# Side-chain replacements in an antibody Fv modelled against a RidA family protein

## The starting complex

The starting design is an antibody Fv that sits across helices and loops of its target, a RidA family protein.

Target: MEFIHTNHSKFSSGHYCPAIIHDGIAYISGQLPINYDLKEKFPKGSLKDQVKQALSNLEAVLIQCGSSRKSVLKTTVYVSDIDGWEEVNQTYAEFFGEHKPARTIVPTAGLHFNSLIEIDAVAAVESEENKG

Starting Fv: VH: DVQLQESGPSLVKPSQTLSLTCSVTGDSITDDLWSWIRKFPGNRLEYMGYVSFFGVEYYNPSLKSRISITRDTSKNQYYLDLNSVTTEDTATYYCANARLQYWGQGTLVTVSA VL: DIVLTQSPATLSVTPGNSVSLSCRASQSVHKYLHWYQQKSHESPRLLIKAASRPESGIPSRFSGSGSGTDFTLSINSVETEDFGMYFCQQSYILPSTFGGGTKLEIK

Binder residues are marked HC (heavy chain) or LC (light chain), and unmarked residues belong to the target. Numbering runs sequentially along each chain, following no antibody scheme. All structures and outcomes are model predictions, which experiments might not bear out.

HC Phe53 and Phe54 rest against a helical patch around Phe95, while HC Asp31 pairs with Arg69 and Lys70. HC Leu33, Ala98 and Arg99 gather around Ile63, and the light chain meets the N-terminal loop at His5. Each candidate is compared with its parent, the best design up to that point.

## The N-terminal loop and the helical face

The first candidate combines HC R99N and LC Y92R. HC Arg99 lies against Ile63, and LC Tyr92 against His5, Thr6 and Lys10. With both replacements, recognition of the target is predicted to deteriorate sharply. No reliable pose emerges, though an arginine near Lys10 could plausibly be repelled.

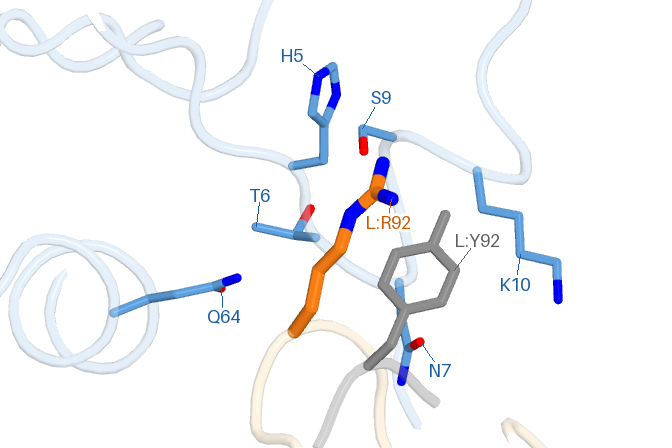
LC Y92R near His5, Thr6 and Lys10, with the old side chain gray, the new one orange and target residues blue. In every panel, a dashed line is a polar contact in that particular model; the discussion ignores those that don't recur across predictions.

HC F54H and LC Y92A follow. HC Phe54 contacts Lys52, Leu55, Thr91, Glu94 and Phe95, while LC Tyr92 covers the N-terminal loop. Relative to the parent, modelled binding falls steeply, and the placement is again uncertain. Both replacements give up nonpolar surface, so either could be responsible.

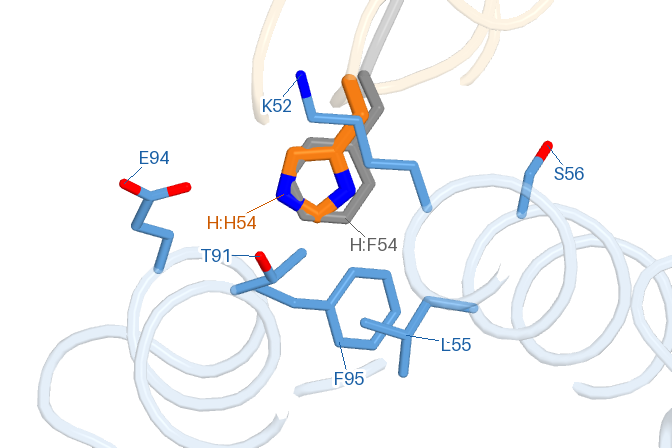
HC F54H beside Lys52, Leu55, Thr91 and Phe95.

HC V56I enlarges a side chain touching Ser56, and LC Y92F removes the hydroxyl from the ring beside His5, Thr6 and Lys10. Predicted affinity increases greatly, and this candidate becomes the parent. HC Ile56 reaches Gln53, LC Phe92 keeps His5 and Thr6, and LC Ile93 now meets Asn7. Better nonpolar packing may explain the gain, which belongs to the pair.

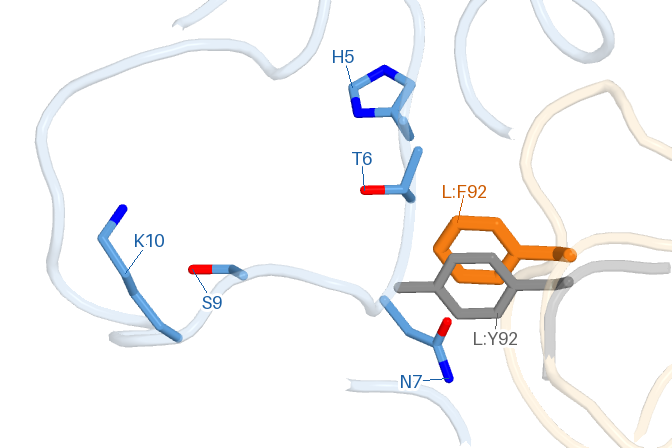
LC Y92F with His5, Thr6, Asn7 and Lys10.

HC D31N neutralizes the partner of Arg69 and Lys70, and HC L33P alters a contact with Ile63. The resulting complex is predicted to be looser than the parent's. HC Asn31 only grazes Ser68 and Arg69, while HC Pro33 touches Glu59 and Ile63. New hydrogen bonds to Ser56 and Glu59 apparently fail to offset the lost salt bridges and a lost bond from HC Tyr50 to Asp37.

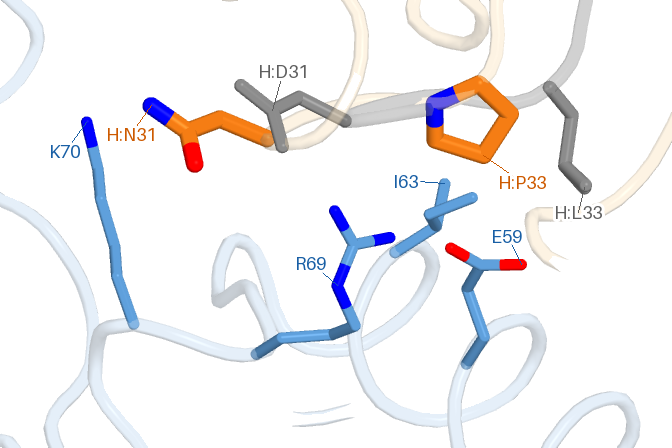
HC D31N and L33P with Glu59, Ile63, Arg69 and Lys70.

LC H30E and LC I93N replace residues resting on His5 and Asn7, respectively. With them, the binder is expected to hold the target far less firmly. LC Glu30 hydrogen-bonds to His5 and LC Asn93 meets Lys10, but LC Phe92 loses Thr6. The new polar groups may cost more to strip of water than their contacts repay.

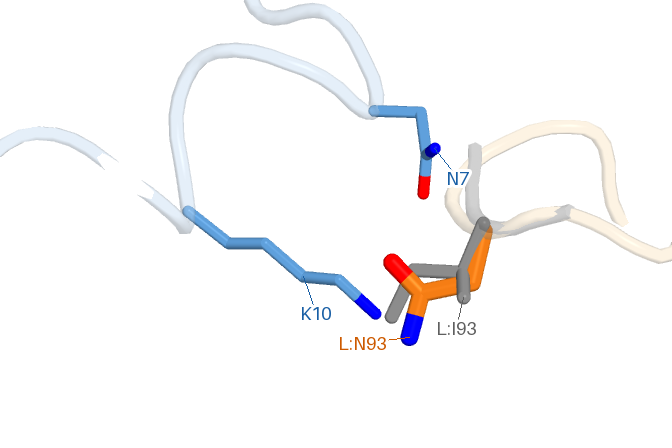
LC I93N near Asn7 and Lys10.

HC D32V changes a residue that only brushes Ile63 and Arg69, and HC F54N removes the ring set against Leu55 and Phe95. This candidate is predicted to bind much more weakly than the parent, and its pose cannot be trusted. Together with HC F54H, it suggests that the patch prefers a hydrophobic ring, although neither replacement appears alone.

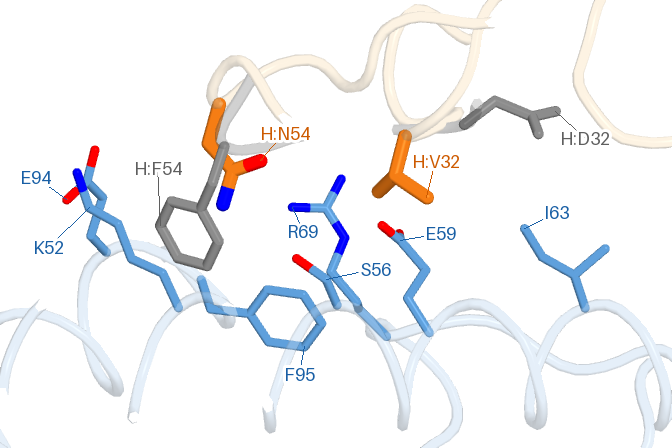
HC F54N and D32V laid onto the parent's pose, near Lys52, Ile63, Arg69 and Phe95.

## Ser56, Glu2 and Asp37

HC S52N lengthens a residue that scarcely reaches Ser56, and LC R53K replaces one with no stable target contact. With these replacements, predicted recognition improves, and both are carried forward. HC Asn52 hydrogen-bonds to Ser56, and LC Lys53 forms a salt bridge with Glu2. These bonds seem to outweigh the contacts lost between HC Phe54 and Glu94 and between HC Ile56 and Gln53.

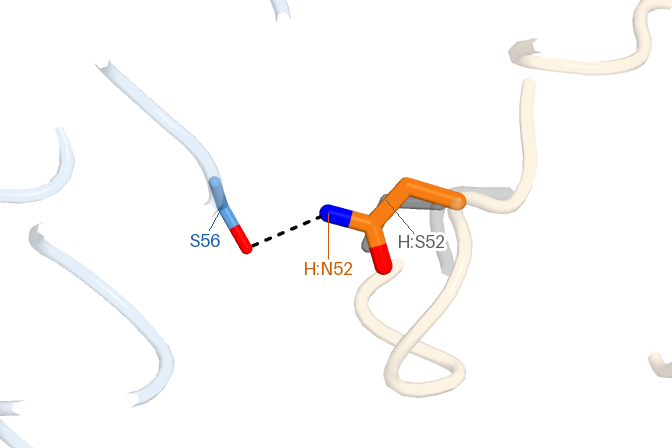
HC S52N beside Ser56.

LC K53R reverses the replacement facing Glu2, and LC L94A shortens a side chain lying on Asp37. Computed binding declines from the parent's level. LC Arg53 does not keep the salt bridge despite its charge, LC Ala94 hardly reaches Asp37, and HC Tyr50 loses its bond there. Losses at both sites probably contribute.

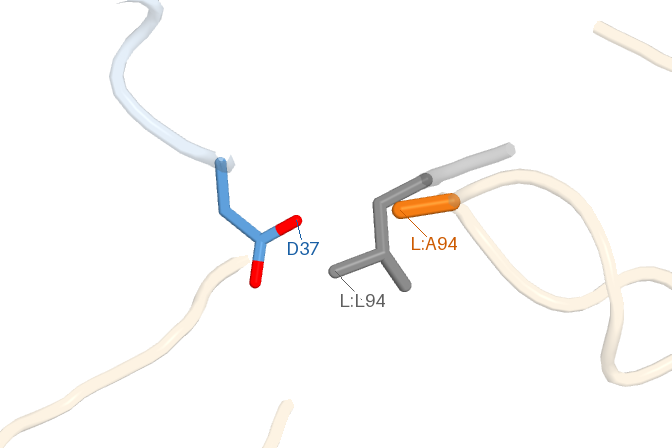
LC L94A beside Asp37.

HC L33I reshapes the residue against Glu59 and Ile63, while HC Y58K replaces a ring resting on Asp37. Predicted affinity decreases. HC Ile33 keeps the same neighbours and HC Lys58 forms a salt bridge with Asp37, but the HC Tyr50 bond and the pairing of HC Asp31 with Arg69 disappear. The new charge pair may be poor compensation.

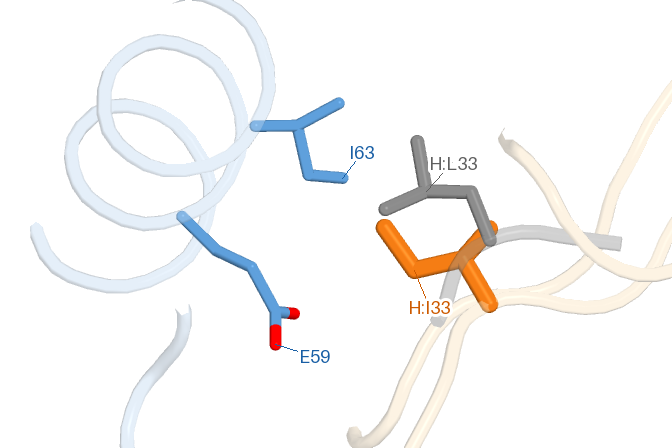
HC L33I with Glu59 and Ile63.

## Arg69, Ile63 and their surroundings

HC D31E extends the acid paired with Arg69 and Lys70. It comes with LC Y32F, at a tyrosine that contacts His5 and Gln64 and hydrogen-bonds to the His5 backbone. The modelled complex is likely much looser than the parent's. HC Glu31 makes only a glancing contact with Arg69, and LC Phe32 retains just Gln64. Losing polar bonds on both chains together may account for the drop.

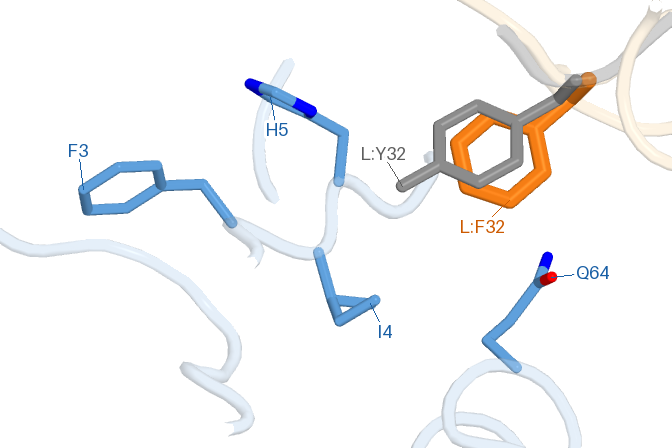
LC Y32F near His5 and Gln64.

HC F53L removes a ring touching Arg69, Glu94 and Phe95, and HC R99Y replaces an arginine that lies on Ile63, close to the like-charged Lys131. The modelled binder holds the target less firmly. Its pose shifts, with HC Tyr99 touching Ile63 and Ser68 and bonding to the Ser67 backbone. HC Leu53 loses Arg69, HC Asp31 its salt bridges and HC Tyr50 its Asp37 bond, which likely outweighs the new contacts.

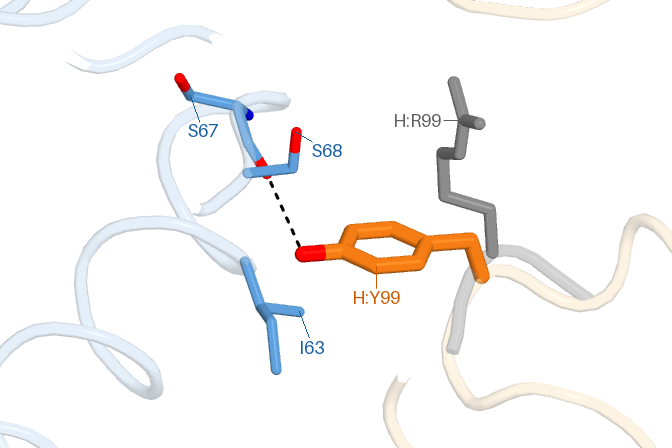
HC R99Y near Ile63, Ser67 and Ser68, with the old binder laid onto the new pose.

HC L33I returns at the Glu59 and Ile63 contact, now with LC Y32S, which removes the tyrosine beside His5 and Gln64. This candidate is predicted to bind more tightly, and it becomes the parent. HC Ile33 keeps Ile63, LC Ser32 only skims its neighbours, and LC Lys49 no longer sits near Lys131. Reduced repulsion may help, but the contacts explain little. Evidently the tyrosine's hydrogen bond is dispensable in this combination.

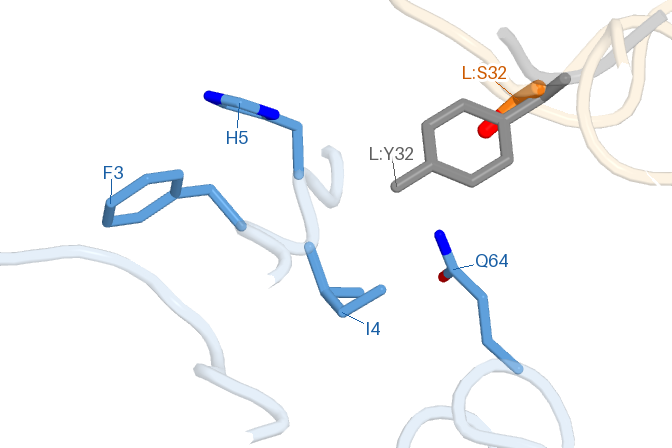
LC Y32S near His5 and Gln64.

HC D31E, at the acid facing Arg69 and Lys70, is next paired with HC R99V, at the Ile63 contact. Recognition is predicted to continue essentially unaltered, so the parent stays. HC Glu31 bridges to Arg69 alone, and HC Val99 has little contact with Ile63. Glutamate therefore seems tolerable where a salt bridge survives.

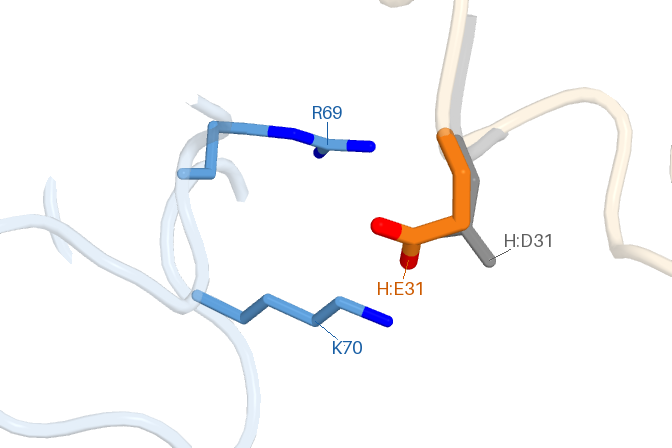
HC D31E with Arg69 and Lys70.

## The Asp37 and Ile63 contacts

LC H30Y and LC L94H replace residues lying on His5 and Asp37, respectively. Computed binding stays about level, and neither is adopted. Both contacts persist, and LC His94 adds a hydrogen bond to Lys39 involving the backbone. These sites appear to accept other bulky side chains.

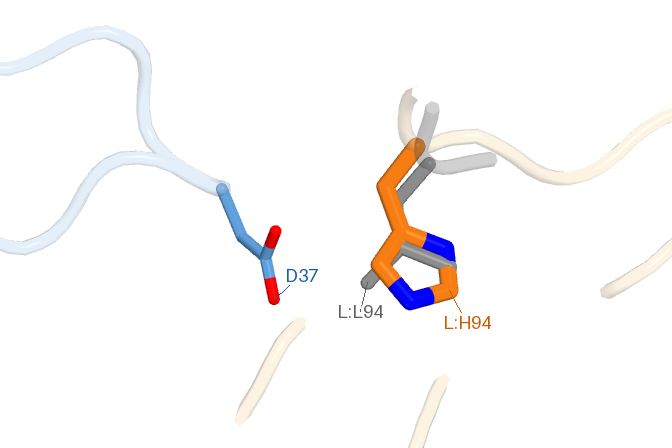
LC L94H beside Asp37.

HC I33P, at the Ile63 contact, accompanies LC L94H, at Asp37. Predicted affinity decreases. LC His94 still touches Asp37, but HC Pro33 makes no lasting contact, HC Tyr50 loses its bond and LC Lys49 again approaches Lys131. Since LC L94H is tolerated in the preceding candidate, proline is the likelier cause.

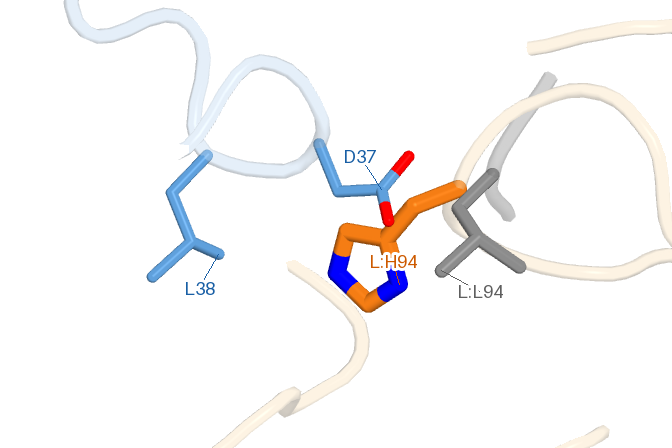
LC L94H with Asp37 and Leu38.

HC D31N and HC I33N place amides at the residues that engage Arg69 and Lys70 and cover Ile63. The complex is expected to be far looser than the parent's. HC Asn33 trades Ile63 for a hydrogen bond to Glu59, and HC Asn31 barely reaches Arg69. The binder's bonds to Asp37 and Glu2 also vanish, so the penalty probably reflects several losses.

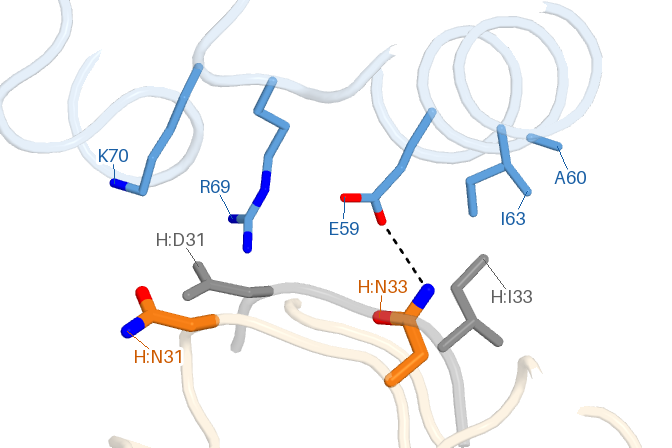
HC I33N and D31N with Glu59, Ile63, Arg69 and Lys70.

## The final design and the target's preferences

The best design carries HC L33I, S52N and V56I with LC Y32S, R53K and Y92F. It is predicted to bind far better than the start, and its interface is modelled with confidence.

Final Fv: VH: DVQLQESGPSLVKPSQTLSLTCSVTGDSITDDIWSWIRKFPGNRLEYMGYVNFFGIEYYNPSLKSRISITRDTSKNQYYLDLNSVTTEDTATYYCANARLQYWGQGTLVTVSA VL: DIVLTQSPATLSVTPGNSVSLSCRASQSVHKSLHWYQQKSHESPRLLIKAASKPESGIPSRFSGSGSGTDFTLSINSVETEDFGMYFCQQSFILPSTFGGGTKLEIK

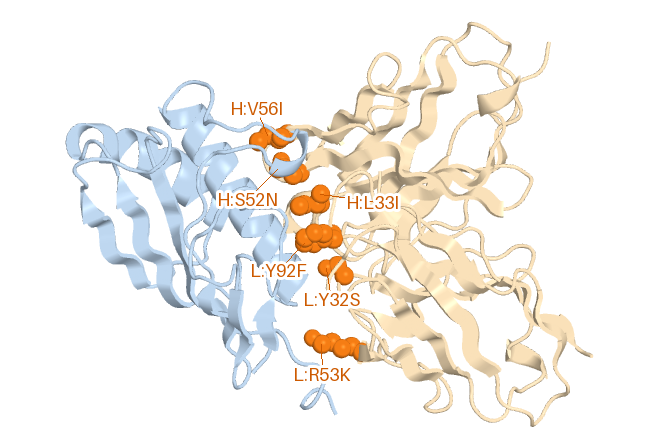
The final complex, with the target pale blue, the binder pale orange and side chains that differ from the start as orange spheres.

Because replacements come in pairs, preferences at single positions remain inferences. The predictions favor phenylalanines at HC 53 and 54 against the Phe95 patch, an aliphatic residue at HC 33 on Ile63, and an acid at HC 31, preferably aspartate, for Arg69 and Lys70. Around these, they favor HC Asn52 for Ser56, HC Ile56 by Lys52, HC Tyr50 and Tyr58 at Asp37, LC Lys53 for Glu2 and LC Phe92 on His5 and Thr6. LC 94 appears to need some bulk, whereas LC 32 can be small.

They disfavor polar residues at HC 54, proline or asparagine at HC 33, and neutralizing HC 31. A new hydrogen bond or salt bridge tends not to pay in these models when established packing or charge pairs are lost alongside it.